The target was a bacterial universal stress protein: MPVPMEIRTILVPVDGGPPSEAAVRYALSLAQEERTTLVFCHVQVPVPGYVLDEPLPTGMNVESPEALAWWSAHVLERAQARAAQLGLNARTCSVRANPVRGILDVARAQGVDLIIMGTHGRHGAARALLGSVTEEVLRRANVPVLILPPAAPPRSSGNVDAEDPGALA

Starting antibody Fv, with heavy (HC) and light (LC) chains each numbered sequentially: VH: QVQLKESGPGLVAPSQSLSITCTVSGFSSLSLSVHWVRQPPGKGLEWLGVIWSSGTTAYNSALMSRLSINRDNSKSQVFLKLNSLQTDDTAIYYCARRGVYTVDWLEYWGQGTLVTVSA VL: DIQMTQSPASLSASVGETVTITCRASENIYINLAWYQHKQGKSPQLLVYNAIYLAEGVPSRFSGSGSGTQFSLKINSLQPEDFGSYYCQHDDNGPYTFGGGTKLEIK

Predicted starting complex, target first:
């Protein structure tokens, strides 16, 4: 049996979409006050203006590097504030590199012990088992990667009562 | 072009409360966190607390029983309140905002406002 | 809490000299350190973030180095505007911890 691993630093890549939200929620529930540091990272990729959920600062071009950086800071700050509300220590990293390289570089620089991420990014293909970024991070990471599916629809009383279609495998 | 400006009372008596307003311009809303830092005369910088855009706050543990930070997004303002003032609360008080690229670090600072606590 | 020990507390140097200021963390903080300049009568100014990256508008004569527990700020070829106080900071989502500062004075 391998030596039990102590998890002190957890990297959570975020993009504001449902798969990354599941990862954020799980990381927040797993982290322990005073023992765990969360590192939220966001890789700046161009997004259409309609996906922004808050107006850009006046005079800022929606497709500009400034708008991408602002959106990145906004997404990261919302995650960090949630951690702070729970008394958890959280840091943020914003990256302008290729997503896989960016995530792996942050993991190394921050001494990360565990990466928690969703199966796909904001616009991942539903038919693929894993999105390309998640698959490549899993393949190249030097630390454990915990991959979470999108959050299930709410259920009353926590019962599992839905038939599993199974057809997509 | 983010700009911050503190506005405070200048002179305050001990045991009273201090209120300082930070007005942020260059963005129409307080979409990123604002921090408060002070420097007592002849001493170094001391972090006081932060308020995130969500309204969540965190405070220096040594001061948290006397300190509160609030925001009014419609006026682009953040407020610092420090109760039960002592003479060693005399300091220059700064508000600062996190950077866009420097994220966890304080890139934009106000000019500071001197508050003297004296009888 | 992580303590930041900054040295020297004060330093005298002439224009044109090169100086190095150090900051030591009580625990491994990886790259999570920033440097600020604070001149009397002015606001603090971010110089270096994440140990080595220069903030926008900061002259290239400034450089940061280090990781883990030991960090340095180096100022090559001092200019008159470089005299003032320098602070390191570790970011721990409240509390933030500043070093005690280094006062750099003209000789």
């Amino acid at each position: 049996m391998p030596v039990p691993m102590e998890i002190r630093t957890i990297l959570v890549p975020v993009d504001g979409g449902p798969p990354s939200e599941a990862a954020v929620r799980y990381a927040l529930s797993l982290a322990q006050e005073e023992r765990t540091t969360l590192v939220f990272c966001h890789v700046q990729v161009p997004v259409p203006g309609y996906v922004l959920d808050e107006p850009l600062p006046t005079g800022m071009n929606v497709e500009s590097p400034e708008a991408l950086a602002w959106w990145s800071a906004h997404v990261l700050e919302r995650a960090q504030a949630r951690a702070a509300q729970l008394g958890l220590n959280a840091r943020t990293c914003s990256v302008r590199a290729n997503p896989v390289r960016g995530i792996l570089d942050v993991a190394r620089a921050q001494g990360v012990d565990l990466i928690i991420m969703g199966t796909h990014g904001r616009h991942g293909a539903a038919r693929a088992l894993l999105g390309s970024v998640t698959e490549e991070v899993l393949r190249r990471a030097n630390v454990p990667v915990l991959i979470l599916p999108p959050a299930a629809p709410p259920r009353s009383s926590g019962n599992v009562d839905a038939e599993d279609p199974g057809a997509l495998a | 072009q983010v700009q911050l400006k503190e506005s405070g009372p200048g002179l305050v008596a001990p045991s009273q409360s201090l209120s300082i307003t930070c007005t942020v311009s260059g963005f129409s809303s307080l979409s990123l966190s604002v921090h408060w830092v002070r420097q007592p005369p002849g001493k170094g910088l001391e972090w006081l607390g932060v308020i995130w855009s969500s309204g969540t706050t965190a405070y220096n543990s040594a001061l948290m029983s006397r300190l509160s930070i609030n925001r009014d997004n419609s006026k682009s303002q953040v407020f610092l309140k420090l109760n039960s003032l002592q003479t060693d609360d005399t300091a220059i008080y700064y508000c600062a905002r996190r950077g866009v690229y420097t994220v966890d670090w304080l890139e934009y600072w106000g000019q500071g406002t001197l508050v003297t606590v004296s009888a | 809490d992580i303590q930041m020990t900054q040295s020297p507390a004060s330093l005298s140097a002439s224009v044109g000299e090169t100086v190095t200021i150090t900051c030591r963390a009580s625990e491994n903080i990886y790259i999570n350190l920033a440097w600020y300049q604070h001149k009397q009568g002015k606001s603090p100014q971010l110089l270096v973030y994440n140990a080595i990256y220069l903030a926008e508008g900061v002259p290239s004569r400034f450089s940061g180095s280090g990781s883990g527990t030991q960090f340095s700020l180096k100022i090559n070829s001092l200019q008159p505007e470089d005299f003032g106080s320098y602070y390191c900071q570790h970011d721990d989502n409240g509390p933030y911890t500043f070093g005690g500062g280094t006062k750099l004075e003209i000789k």

All structures and outcomes here were computed by a prediction model, not measured in an assay.

## Trial 1

When it came to HC p.Ser31Lys/LC p.Tyr30Trp/LC p.Asn32Ala, predicted binding got worse. HC Lys31 and LC Trp30 kept their predecessors' contacts. LC Ala32, however, could not form the asparagine's hydrogen bonds to target Arg91 and Gln110, a plausible cause of the decline. The starting design remained the parent.

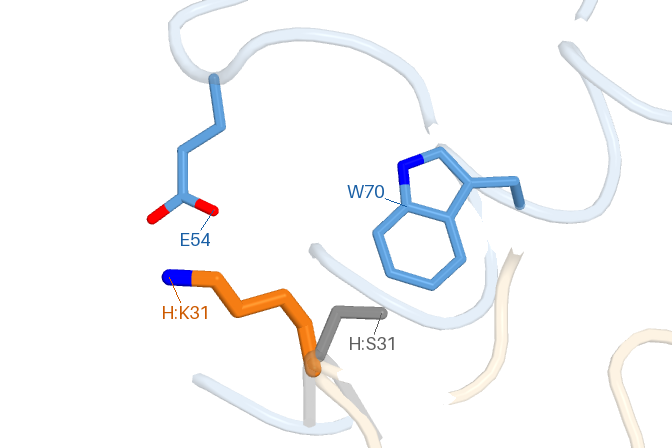
HC p.Ser31Lys with target Glu54 and Trp70, showing the old side chain in gray, the new in orange and target residues in blue. Dashes in these pictures mark polar contacts in a single prediction; the description keeps to bonds found in a majority of the models.

## Trial 2

According to the prediction, HC p.Leu32Phe/HC p.Tyr101Phe/LC p.Asn93Gln made the binder far worse at holding the target. The binder shifted position: HC Phe32 traded target Glu77 for Trp70, HC Phe101 lost target Arg96, and LC Gln93 left target Gln80 and Ala90. No single mutation could be blamed.

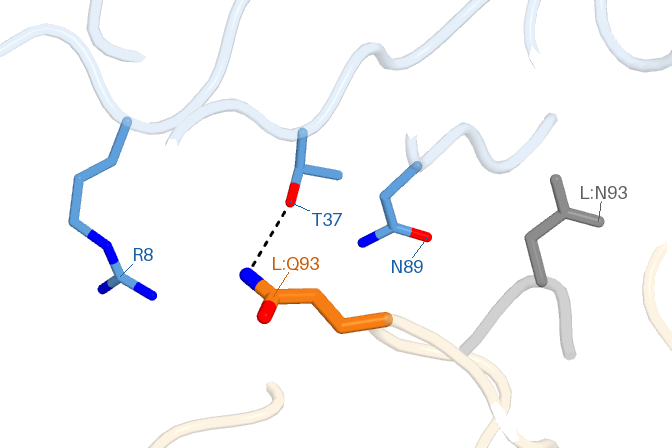
LC p.Asn93Gln with target Arg8, Thr37 and Asn89, the parent superimposed on the new pose.

## Trial 3

Once HC p.Phe27Val/HC p.Ser33Gly/HC p.Tyr101Leu was introduced, the modelled interaction weakened. HC Phe27 had rested against target Pro57, Met60 and Trp70, and HC Tyr101 against target Ala69 and Arg96. Their smaller replacements only grazed the surface, suggesting that the rings supplied useful reach. HC Gly33 held target Glu77 through its backbone alone.

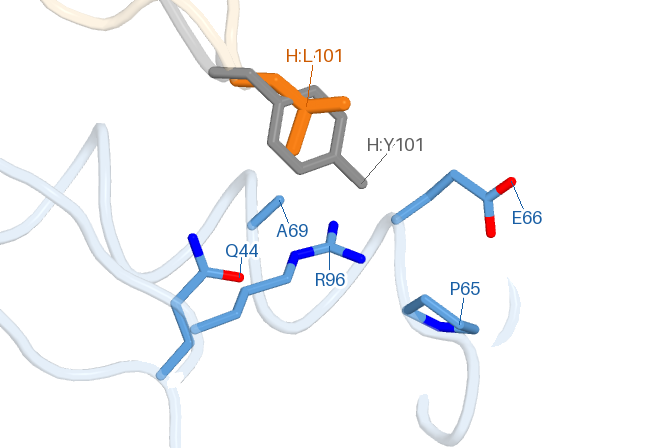
HC p.Tyr101Leu with target residues including Ala69 and Arg96.

## Trial 4

In the HC p.Ser33Ile/LC p.Asp91Gln/LC p.Asp92Arg variant, predicted recognition was poorer than in the parent. LC Gln91 lost the salt bridge to target Arg91, and HC Ile33 touched target Glu77 without serine's hydrogen bonds. LC Arg92 reached target Thr9 and Thr37, apparently too little compensation for removing negative charge near an arginine.

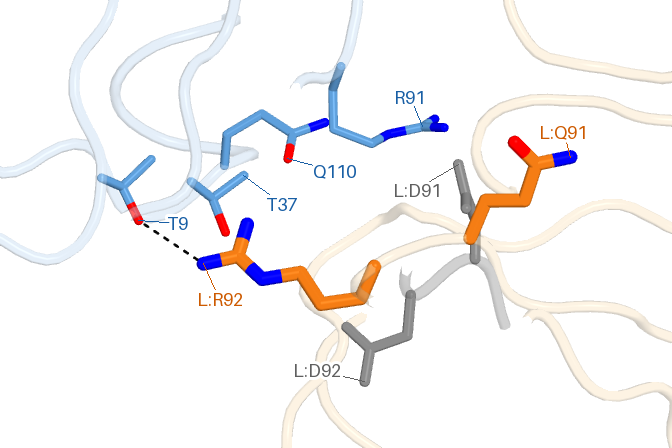
LC p.Asp91Gln/LC p.Asp92Arg with target Thr9, Thr37 and Arg91, the parent superimposed on the new pose.

## Trial 5

Given HC p.Ser54Leu/HC p.Asp104Thr/LC p.Asn32Leu, computed binding dropped sharply. The variant could not be placed reliably, so its contacts were unknown. In the parent, HC Asp104 paired with target Arg91 and hydrogen-bonded to Thr92, while LC Asn32 bonded to target Arg91 and Gln110. Disrupting this polar network may have been costly.

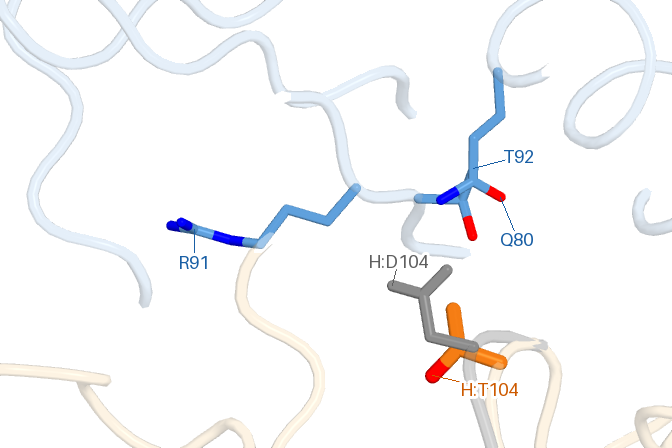
HC p.Asp104Thr with target Gln80, Arg91 and Thr92.

## Trial 6

For HC p.Arg98Asp/HC p.Val103Thr/LC p.Tyr30Leu, predicted affinity was greatly diminished versus the parent. No dependable arrangement emerged. HC Arg98 had formed a salt bridge with target Glu77 and hydrogen bonds to Gln80 and Thr92. A short, acidic replacement would probably forfeit these and repel the glutamate.

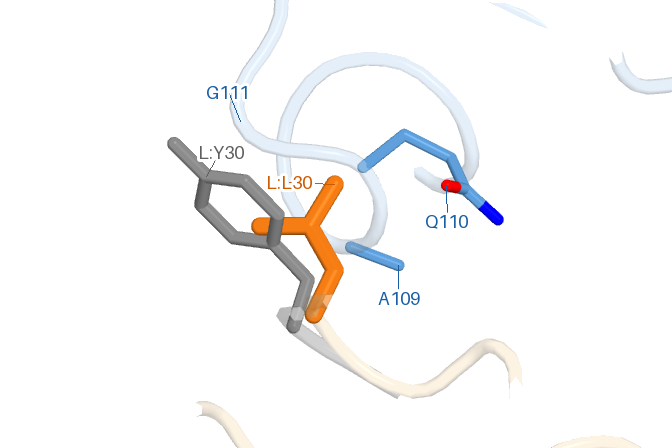
LC p.Tyr30Leu with target Ala109, Gln110 and Gly111, the variant superimposed on the parent's pose.

## Trial 7

When it came to HC p.Ser33Asp/HC p.Thr56Ser/LC p.Tyr30His, predicted binding got much worse. The geometry was uncertain, but HC Asp33 put an acid where serine had bonded to target Glu77, making repulsion plausible. HC Ser56 also lacked the methyl group of the threonine that had lain against target Ala84 and Gln85.

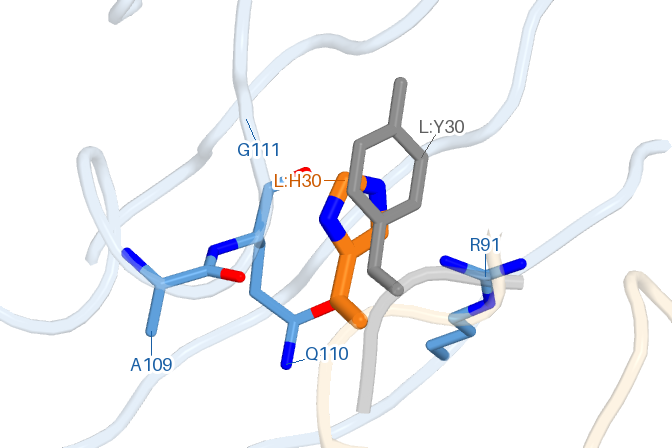
LC p.Tyr30His with target Arg91, Ala109, Gln110 and Gly111.

## Trial 8

According to the prediction, HC p.Ser54Trp/HC p.Trp105Gln/LC p.Ile31Tyr left the binder far less able to hold the target. In the parent, HC Ser54 and HC Trp105 only brushed target Ala81 and Arg91, respectively, and LC Ile31 met target Ala109. With no trustworthy placement for the variant, these modest contacts did not explain the loss.

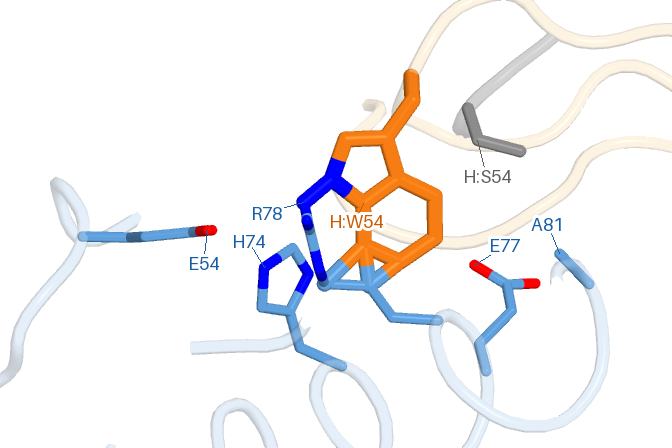
HC p.Ser54Trp with target residues including Glu77, Arg78 and Ala81.

## Trial 9

Once HC p.Ser54Val/HC p.Arg98Glu/HC p.Asp104Asn was introduced, the modelled interaction weakened severely. HC Glu98 sat near target Glu77, replacing a salt bridge with like charges. HC Asn104 kept the hydrogen bonds to target Thr92 but lost the bridge to Arg91. HC Val54, like serine, only skimmed target Ala81, so electrostatics seemed the likelier explanation.

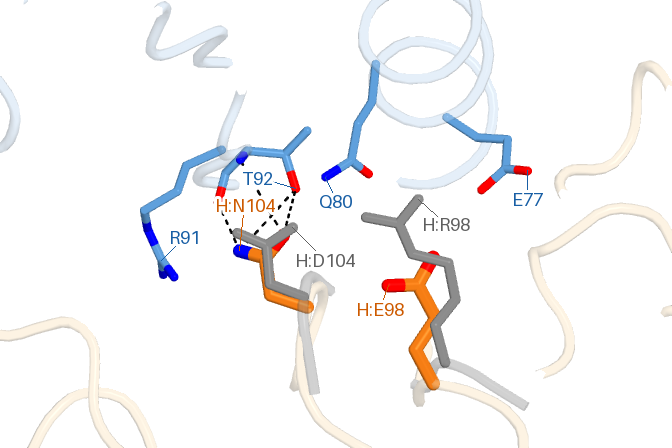
HC p.Arg98Glu/HC p.Asp104Asn with target Glu77, Gln80, Arg91 and Thr92.

## Trial 10

In the HC p.Phe27Tyr/HC p.Asp104Asn/LC p.Asp91Tyr variant, computed recognition was poorer than in the parent. Replacing the aspartates removed their salt bridges to target Arg91, and a new bridge from LC Asp92 apparently did not suffice. HC Tyr27 also left target Pro57 and Trp70, settling against Gly59 and Met60.

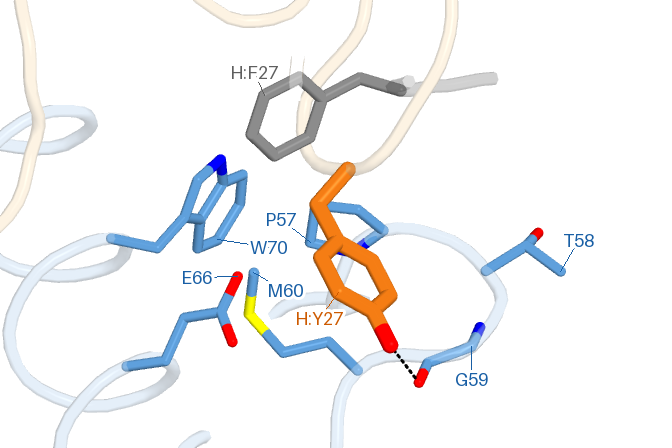
HC p.Phe27Tyr with target Pro57, Gly59, Met60 and Trp70.

## Trial 11

Given HC p.Ser33Thr/HC p.Tyr101Phe/LC p.Tyr30Asp, predicted binding dropped steeply. The least conservative mutation, at LC position 30, removed a ring that had covered target Gln110 and Gly111. Without a reliable model of the complex, the cause stayed open. The starting design was still the parent.

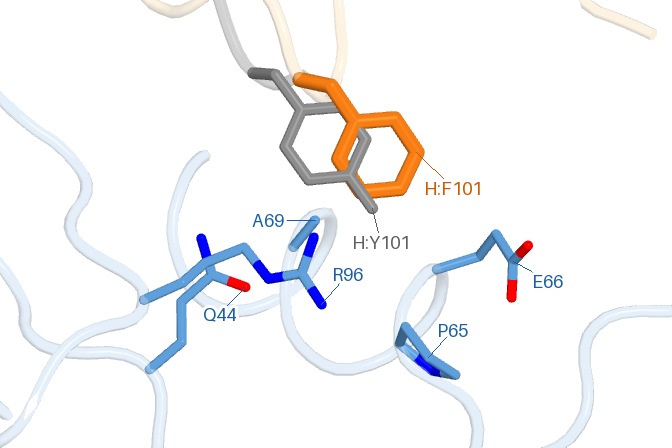
HC p.Tyr101Phe with target Ala69 and Arg96, the variant superimposed on the parent's pose.

## Trial 12

For HC p.Ser33Lys/HC p.Ser54Val/LC p.Tyr30Phe, predicted affinity improved over the parent. HC Lys33 kept the backbone hydrogen bond to target Glu77, lay against that residue and bonded to Gln80. Meanwhile, HC Arg98 gave up both partners and met target Ala73. LC Phe30 and HC Val54 preserved the earlier contacts. A long, positive side chain plausibly suited this acidic spot, although the lysine was never tested alone. This variant became the parent.

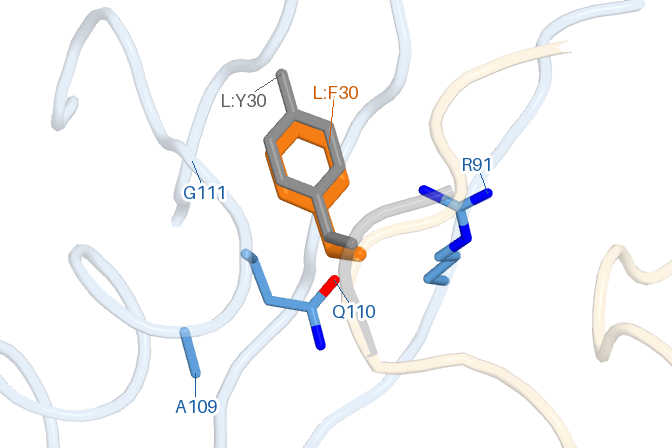
LC p.Tyr30Phe with target Arg91, Ala109, Gln110 and Gly111.

## Trial 13

When it came to HC p.Val100Ile/LC p.Tyr53Ser/LC p.Asp91Thr, predicted binding got better. Where valine had touched target Ala69, the larger HC Ile100 nestled against target Met60, Glu66 and Trp70. HC Phe27 also gained contact with target Trp70, and the HC Gly26 backbone bonded to target Thr58. These gains may have outweighed the salt bridge to target Arg91 lost with LC Thr91. LC position 53 made no persistent contact before or after. All three mutations passed into the new parent.

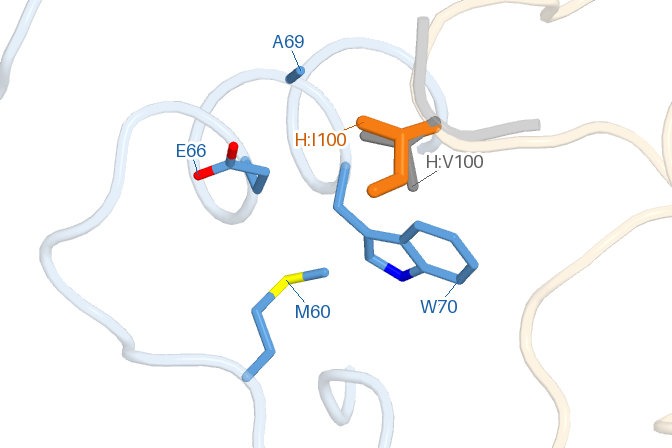
HC p.Val100Ile with target Met60, Glu66, Ala69 and Trp70.

## Trial 14

According to the prediction, HC p.Ser28Pro/HC p.Asp104Gly/LC p.Gly94Trp made the binder worse at holding the target. LC Trp94 gained packing against target Gln80, Ala84 and Leu88, but HC Gly104 lost the hydrogen bonds to target Gln80 and Thr92, and HC Pro28 found no lasting partner. The binder shifted, and HC Gly26 released target Thr58. Added bulk apparently could not replace these polar contacts, and the parent was kept.

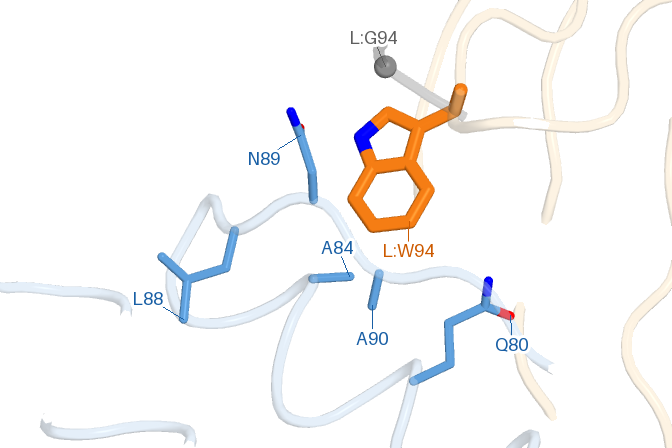
LC p.Gly94Trp with target residues including Gln80, Ala84 and Leu88.

## What the predictions favored

The best design came from trial 13 and carried HC p.Ser33Lys/HC p.Ser54Val/HC p.Val100Ile/LC p.Tyr30Phe/LC p.Tyr53Ser/LC p.Asp91Thr: VH: QVQLKESGPGLVAPSQSLSITCTVSGFSSLSLKVHWVRQPPGKGLEWLGVIWSVGTTAYNSALMSRLSINRDNSKSQVFLKLNSLQTDDTAIYYCARRGIYTVDWLEYWGQGTLVTVSA VL: DIQMTQSPASLSASVGETVTITCRASENIFINLAWYQHKQGKSPQLLVYNAISLAEGVPSRFSGSGSGTQFSLKINSLQPEDFGSYYCQHTDNGPYTFGGGTKLEIK

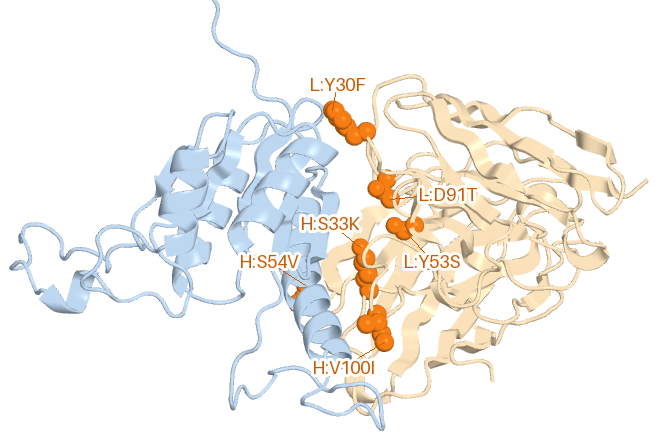
The final complex, with the target pale blue, the binder pale orange and side chains that differ from the start as orange spheres.

Because mutations always came in groups, each positional preference was an inference. Around target Glu77 and Gln80, the predictions favored long, positive side chains at HC positions 33 and 98; in the final model, HC Arg98 again formed its salt bridge to target Glu77. HC Trp52, never varied, lay along the same helix. The hydrophobic patch at target Pro57, Met60 and Trp70 suited HC Phe27 and HC Ile100.

The target strand bearing Arg91 and Thr92 favored polar partners: HC Asp104, LC Asn32 and an acid near the arginine. LC Asp91 could be spared, with LC Asp92 supplying the final salt bridge. An aromatic ring, such as LC Phe30, suited target Gln110 and Gly111.

The predictions argued against acids at HC positions 33 or 98, replacing HC Asp104 or LC Asn32, removing LC Asp91 and LC Asp92 together, and shrinking HC Phe27 or HC Tyr101.